# A nanobody against a Streptomyces STAS domain

The nanobody covers a largely helical surface of a STAS domain-containing protein from Streptomyces, where a hydrophobic patch lies among polar and charged side chains.

Target sequence: MTLRVGGEIDLDTAPVLEAEIYAWLRCPPVAVTVDLSSVTFIDCSGLNSLLRSHARAAREHTTVRIGPVSATMDRFLTLVCAMHPLPDDLFQNHGQPVPATAPALLALSIT

Starting nanobody: QVQLVESGGGLVQAGGSLRLSCAASGSSLSNLLIGWYRQAPGKQREVVATSLSDEFTNYADSVKGRFTISRDNDKNTVDLQMNNLKPEDTADYYCRAIDFRRRAGDSDYWGQGTQVTVSS

Folding the sequences together gives this model.
């Protein structure tokens, strides 16, 4: 399952993203790749939601991973990783974009 | 802009405790990645603890189990509770914050530091 996300991920929009991911983690749980290639802004609220989703997926015996990233998202992750290590398995191909094995089923625009 | 002011440093006997506070102004804690760094005389500055939230924190191996980073939303502070202090913990302690709501080079902030001395 590839979930495409565009726009801004912040305090107001991160709960929407998290709820959408969580819907795919319930009976039967599905592996989710989050495509962030169209993200124009993210803050700590957005990152915390992605980390919660990643941890929740492990409890459901599946995965949530970050796939392709925008330049904005790449800069954000670089700054975060310089200060705060992120889980090695958060990224599907060690920070490199990988396509999902299935077509994208849902495009989600977050403002 | 974000301003960071550290407090709580001082002299303490080995085995004792101190609580450091980093007061942030100019941004809500929810927008900040905050951490504590330290620099002992003659050594490079090193990360001690970082917080994305109370749920997602990280610690240097040398302080795990002894130090706890936490957020106080009422005071807009990030605190470092330091227990079972050792002479090796003697250093200048610095608060650092990254404000991701700012994209330019003014997103990375440091406090002026607070001195911690642990006597044997």
């Amino acid at each position: 399952m590839t979930l495409r996300v565009g726009g801004e991920i912040d305090l107001d929009t991160a709960p929407v993203l998290e709820a959408e991911i969580y819907a795919w983690l319930r009976c039967p749980p599905v592996a989710v790749t989050v495509d962030l290639s169209s993200v124009t802004f993210i803050d700590c609220s957005g990152l915390n939601s992605l980390l919660r989703s990643h941890a929740r997926a492990a409890r459901e015996h599946t995965t949530v991973r970050i796939g392709p990233v925008s330049a904005t998202m790449d800069r954000f992750l670089t700054l975060v990783c310089a200060m705060h290590p992120l889980p090695d398995d958060l990224f599907q191909n060690h920070g490199q974009p990988v396509p999902a094995t299935a077509p994208a089923l849902l495009a989600l625009s977050i403002t | 802009q974000v301003q960071l002011v550290e407090s709580g440093g001082g002299l303490v006997q080995a085995g004792g405790s101190l609580r450091l506070s980093c007061a942030a102004s100019g941004s809500s804690l929810s927008n900040l990645l905050i951490g504590w760094y330290r620099q002992a005389p003659g050594k490079q500055r090193e990360v001690v603890a970082t917080s994305l939230s109370d749920e997602f924190t990280n610690y240097a191996d040398s302080v795990k189990g002894r130090f706890t980073i936490s957020r106080d939303n009422d005071k807009n502070t990030v605190d470092l509770q330091m227990n079972n202090l050792k002479p090796e913990d003697t250093a200048d302690y610095y608060c650092r914050a990254i404000d991701f709501r700012r994209r330019a080079g003014d997103s990375d902030y440091w406090g002026q530091g607070t001195q911690v001395t642990v006597s044997s």

All structures and binding effects here are computed predictions, not measurements. Residues are numbered sequentially along each chain, without an antibody numbering scheme. Each mutant is built from and compared with the reference, the best design so far.

## CDR2 and the helix around target Arg52

What does I34V/F56I do?

Result: The mutant is predicted to bind much more weakly. Binder Phe56 lies against target Asn48, Leu51 and Arg52, whereas the smaller Ile keeps only the first two. Binder Ser53 also loses its hydrogen bond to target Asn48. Position 34 only grazes target Met83 either way, though its edit could affect the binder's core.

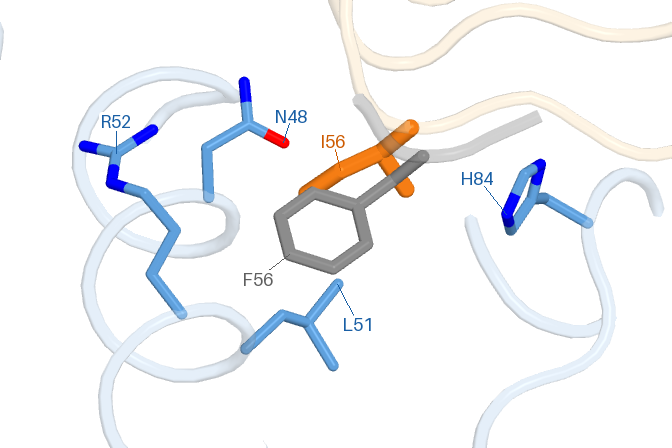
F56I near target Asn48, Leu51, Arg52 and His84, with the old side chain gray, the new one orange and target residues blue. These views use one predicted model apiece and draw its polar contacts as dashes; a bond that most other predictions lack is treated as absent in the text.

How does F56D/R101G fare?

Result: Predicted binding is weaker. Binder Asp56 leaves the helix to hydrogen-bond with target His84, and the salt bridge from binder Glu55 to target Arg52 disappears. A small carboxylate is probably a poor substitute for a ring beside target Leu51. Position 101 is marginal before and after.

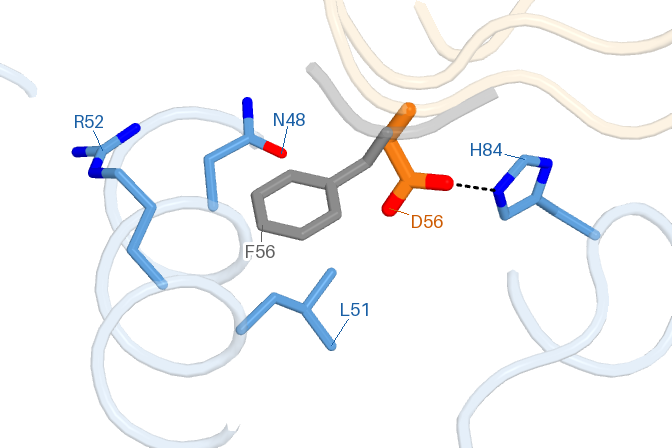
F56D with target Asn48, Leu51, Arg52 and His84.

What happens with S30T/F56Y?

Result: This mutant is expected to bind more weakly. Binder Tyr56 hydrogen-bonds to the backbone of target Arg52 but no longer packs against that residue, and binder Leu52 loses its backbone hydrogen bond to target Asn48. Thr30 gives up serine's faint contact with target Cys44 and Ser45.

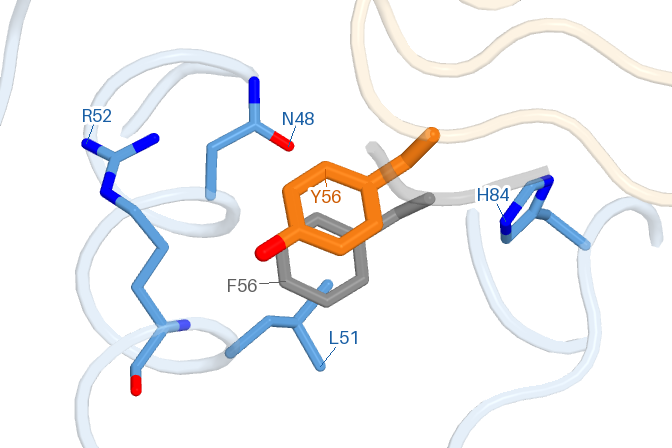
F56Y beside target Asn48, Leu51, Arg52 and His84.

## CDR3 and the surface around target Phe41

What is the effect of I98L/F100R?

Result: The mutant is predicted to bind more tightly and becomes the reference. Binder residue 98 shifts from target Met83 to Leu79 and Val80. Arg100 gives up Phe100's contacts with target Cys44, Leu79 and Val80, keeps Asp43 and Phe76, and adds Phe41 and a hydrogen bond to the Ile42 backbone. Binder Arg102 gains a salt bridge with target Glu8, and binder Ser30 a backbone hydrogen bond to target Ser45. Leu98 may cover the hydrophobic surface that Phe100 vacates.

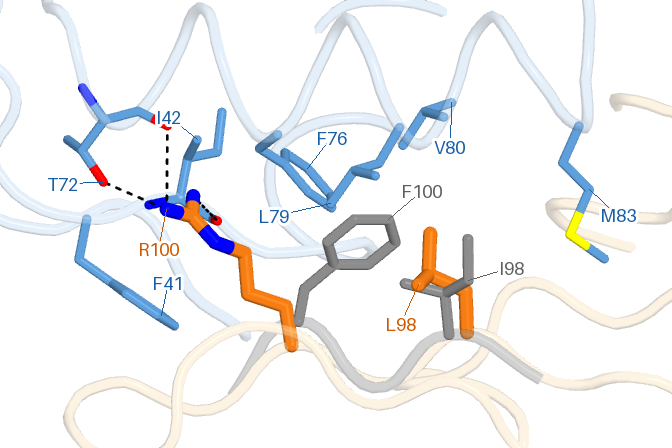
I98L/F100R among target Phe41, Ile42, Phe76, Leu79, Val80 and Met83.

How does I34V/R102K compare?

Result: Much weaker binding is predicted. Like arginine, binder Lys102 contacts target Phe41 and forms salt bridges with Glu8 and Asp10, while Val34 still just brushes target Met83. Binder Ser30 loses its hydrogen bond, but the contacts hardly explain so large a drop. Both mutants carrying I34V fare badly, making it a suspect.

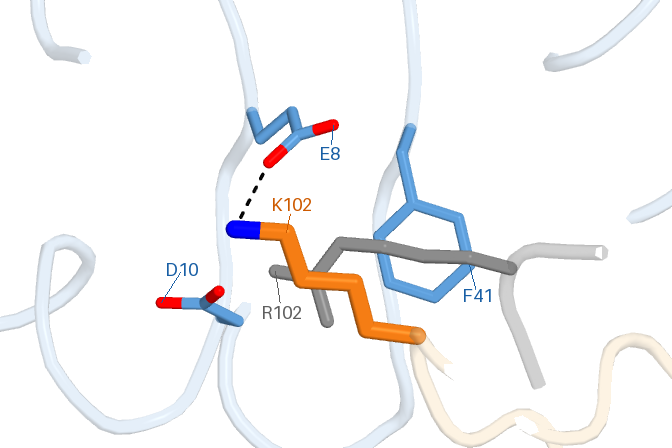
R102K with target Glu8, Asp10 and Phe41.

## CDR1, CDR2 and the patch from target Cys44 to Pro85

What follows from L32R/L52F?

Result: The mutant is predicted to bind far more weakly. In the reference, binder Leu52 nestles against target Cys44, Leu47, Asn48 and His84. The nanobody now docks differently, with Phe52 on target Val16 and Arg32 making no lasting contact. A rigid ring may not fit the original site, though the new charge could also contribute.

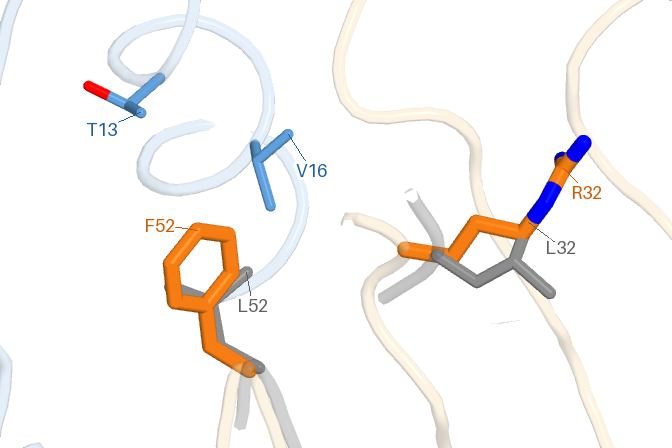
L32R/L52F near target Thr13 and Val16, with the old binder laid onto the new pose.

What about L33D/T50S?

Result: Predicted binding is much weaker, and the nanobody cannot be placed reliably. Binder Leu33 normally rests on target Val80, Met83 and His84, while Thr50 touches Met83 and hydrogen-bonds to His84. Burying a charge on this hydrophobic patch is probably costly, and serine removes a methyl group beside it.

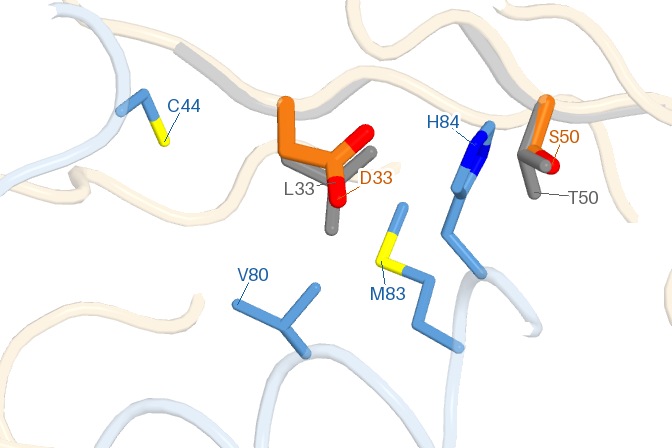
L33D/T50S laid onto the earlier pose, with target Cys44, Val80, Met83 and His84.

What does S51Y/N58V do?

Result: It is expected to bind much more weakly, with no dependable docking position. Valine cannot make binder Asn58's side-chain hydrogen bonds to target His84 and the Pro85 backbone. Binder Ser51 only skims target His84, and a bulky tyrosine there might distort CDR2.

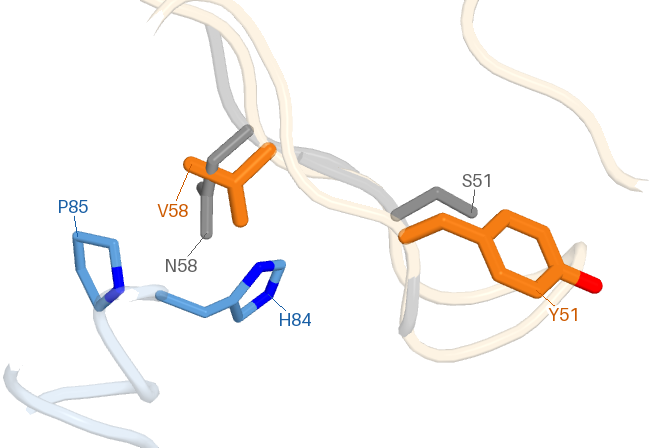
S51Y/N58V beside target His84 and Pro85.

How does L33G/G35S fare?

Result: Far weaker binding is predicted, and the placement is uncertain. Glycine removes the binder side chain covering target Val80, Met83 and His84, which plausibly leaves a gap. Serine adds a polar group where binder Gly35 lightly touches target Met83.

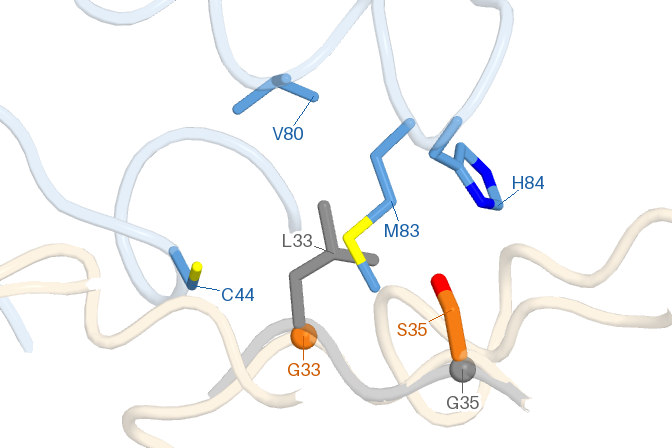
L33G/G35S laid onto the earlier pose, near target Cys44, Val80, Met83 and His84.

What happens with N31D/S51M?

Result: The mutant is predicted to bind more weakly. Both binder positions stay peripheral, 31 near target Cys44 and Ser45, and 51 near His84. Binder Ser30 loses its backbone hydrogen bond to target Ser45, but the contacts offer little other explanation.

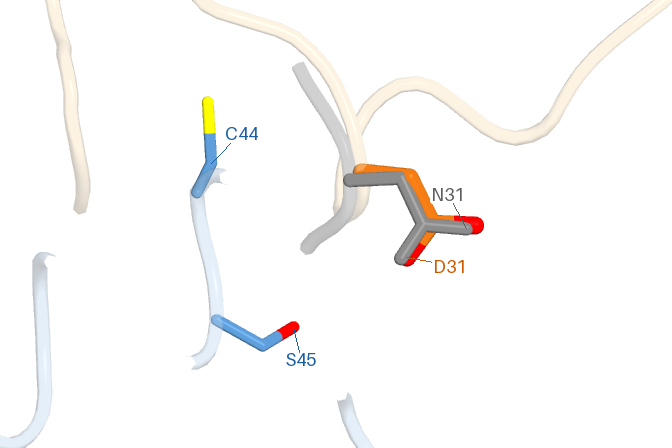
N31D next to target Cys44 and Ser45.

What is the effect of L33F/D106L?

Result: Modelled binding is much weaker. Binder Phe33 keeps target Val80 and Met83, leaves His84 and spreads onto Cys44, Leu47 and Asn48. Binder Leu52 loses target Cys44 and Leu47, suggesting that the ring crowds it out. Leu106 adds contact with target Phe76 but sacrifices Asp106's salt bridge to target Arg75.

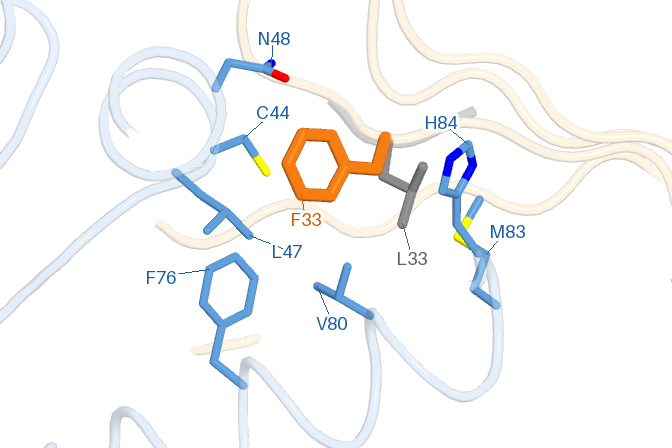
L33F among target Cys44, Leu47, Asn48, Val80, Met83 and His84.

How does L33F/F56G compare?

Result: This mutant is predicted to bind far more weakly, and no trustworthy arrangement emerges. Glycine strips away the binder ring covering target Leu51 and Arg52, while Phe33 may again be too large for leucine's place.

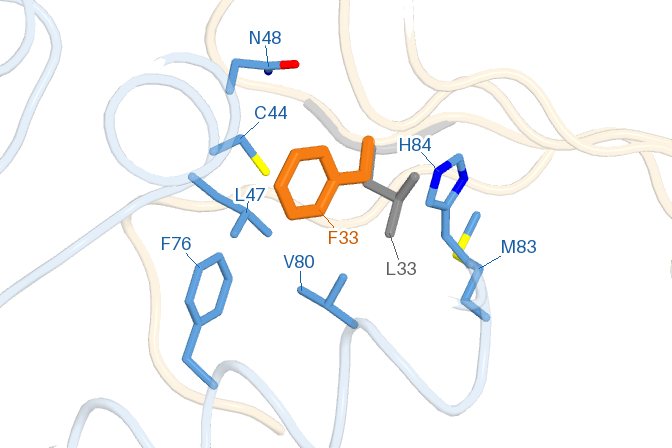
L33F laid onto the earlier pose, with target Cys44, Leu47, Val80, Met83 and His84.

What follows from L52Q/F56Y?

Result: The prediction is much weaker binding. The nanobody moves, leaving Gln52 loosely near target Arg4, Val5, Gly6 and Glu20, and Tyr56 on target Val5 and Gly6. Both edits add polarity where the reference covers target Leu47 and Leu51, which may make that site less attractive.

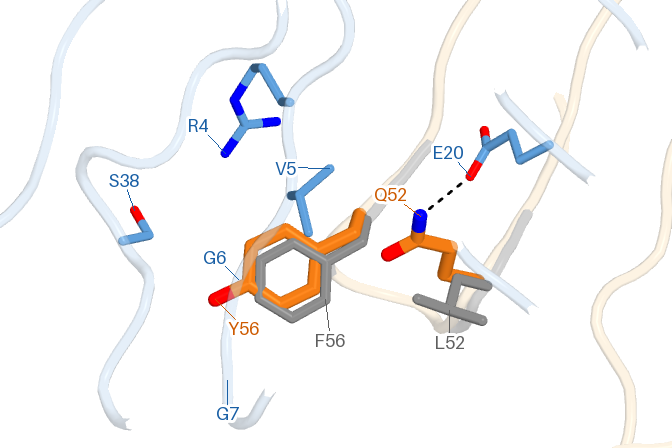
L52Q/F56Y near target Arg4, Val5, Gly6 and Glu20, with the old binder laid onto the new pose.

What about F56L/N58Y?

Result: It is expected to bind much more weakly, without a reliable pose. Binder Leu56 lacks the flat face that phenylalanine presents to target Leu51 and Arg52. Tyr58 puts a large ring where a small amide hydrogen-bonds to target His84 and Pro85. Either edit could be responsible.

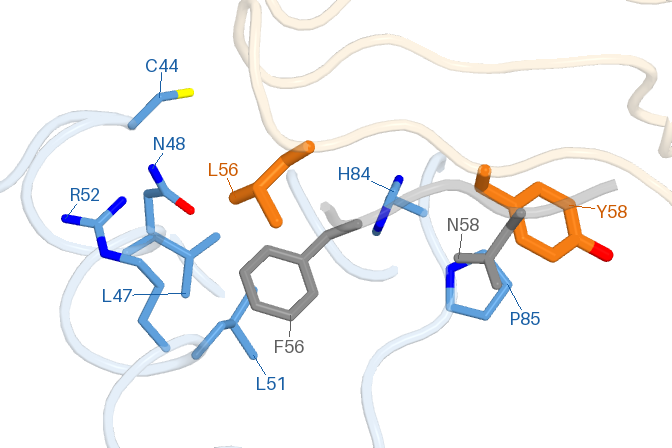
F56L/N58Y with target Leu51, Arg52, His84 and Pro85.

## CDR3 and CDR2 beside target Leu79 and Leu47

What does R100F/S107Y do?

Result: Tighter binding is predicted, so this mutant becomes the reference, with Leu98 retained. Restored binder Phe100 trades arginine's contacts with target Phe41 and Ile42 for Leu79 and Val80, keeping Asp43 and Phe76. Tyr107 reaches target Leu79, where serine has no steady contact, although binder Leu98 leaves that residue. Two rings plausibly cover this hydrophobic surface well. Since exchanges at 100 accompany gains in both directions, the partner edits may matter more.

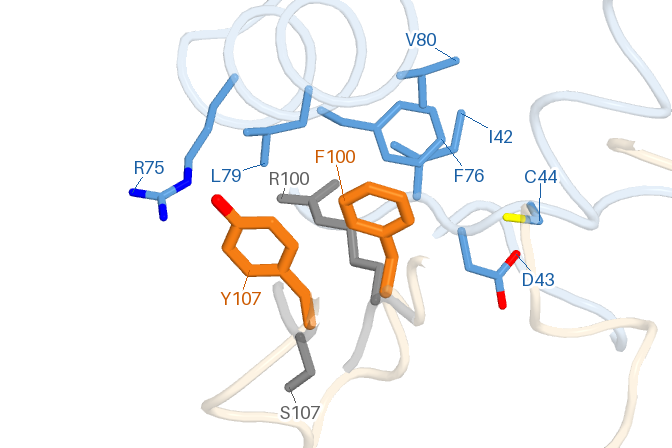
R100F/S107Y with target Ile42, Asp43, Phe76, Leu79 and Val80.

How does L52M/R101S fare?

Result: The mutant is predicted to bind more tightly and becomes the reference. Binder Met52 keeps leucine's contacts with target Cys44, Leu47 and Asn48, including the backbone hydrogen bond, and adds His84. Its flexible, nonpolar chain may fit where phenylalanine and glutamine do not. Ser101 stays marginal, but binder Arg103 gains a salt bridge with target Glu8 and contact with Phe41. Some contacts go, including binder Ser53's hydrogen bond to target Asn48, and neither edit can be credited alone.

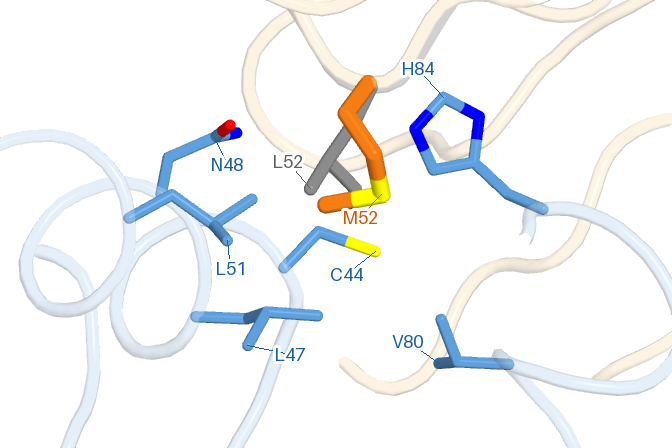
L52M among target Cys44, Leu47, Asn48, Leu51, Val80 and His84.

## What this target wants from a binder

The best design carries L52M/I98L/R101S/S107Y and is predicted to bind much more tightly than the start, with a confidently modelled interface.

Final nanobody: QVQLVESGGGLVQAGGSLRLSCAASGSSLSNLLIGWYRQAPGKQREVVATSMSDEFTNYADSVKGRFTISRDNDKNTVDLQMNNLKPEDTADYYCRALDFSRRAGDYDYWGQGTQVTVSS

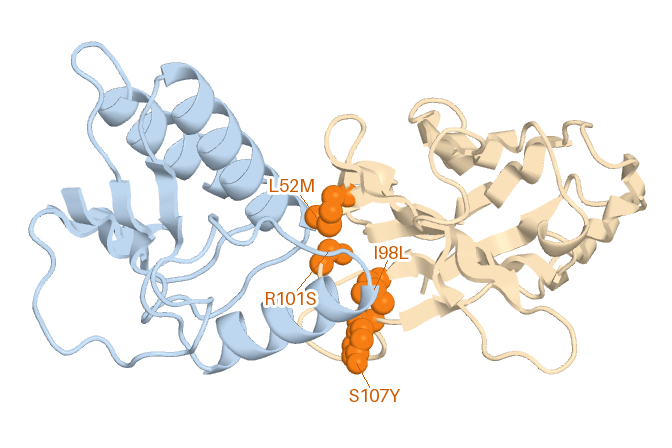
The whole final complex, with the target pale blue, the binder pale orange and side chains that differ from the start as orange spheres.

The predictions favor medium-sized hydrophobic side chains at the center: binder Leu33 on target Val80, Met83 and His84, Met52 or Leu52 on target Cys44, Leu47 and Asn48, and Leu98 near target Met83. Binder Tyr37, Thr50 and Arg96 also surround target Met83.

Aromatic rings suit the flanks, with binder Phe56 on target Leu51 and Arg52, Phe100 on target Phe76 and Leu79, and Tyr107 on target Leu79. Arg100 is also tolerated. At the rim, the models favor small polar binder residues, Thr50 and Asn58, by target His84 and Pro85, and a CDR3 arginine near target Glu8.

The predictions argue against charge, glycine or a ring at binder position 33, phenylalanine or glutamine at 52, and replacing Phe56 or Asn58. Edits at binder Ile34 and Ser51 also look risky despite their scant target contact. Because every mutant pairs two edits, these preferences remain inferences.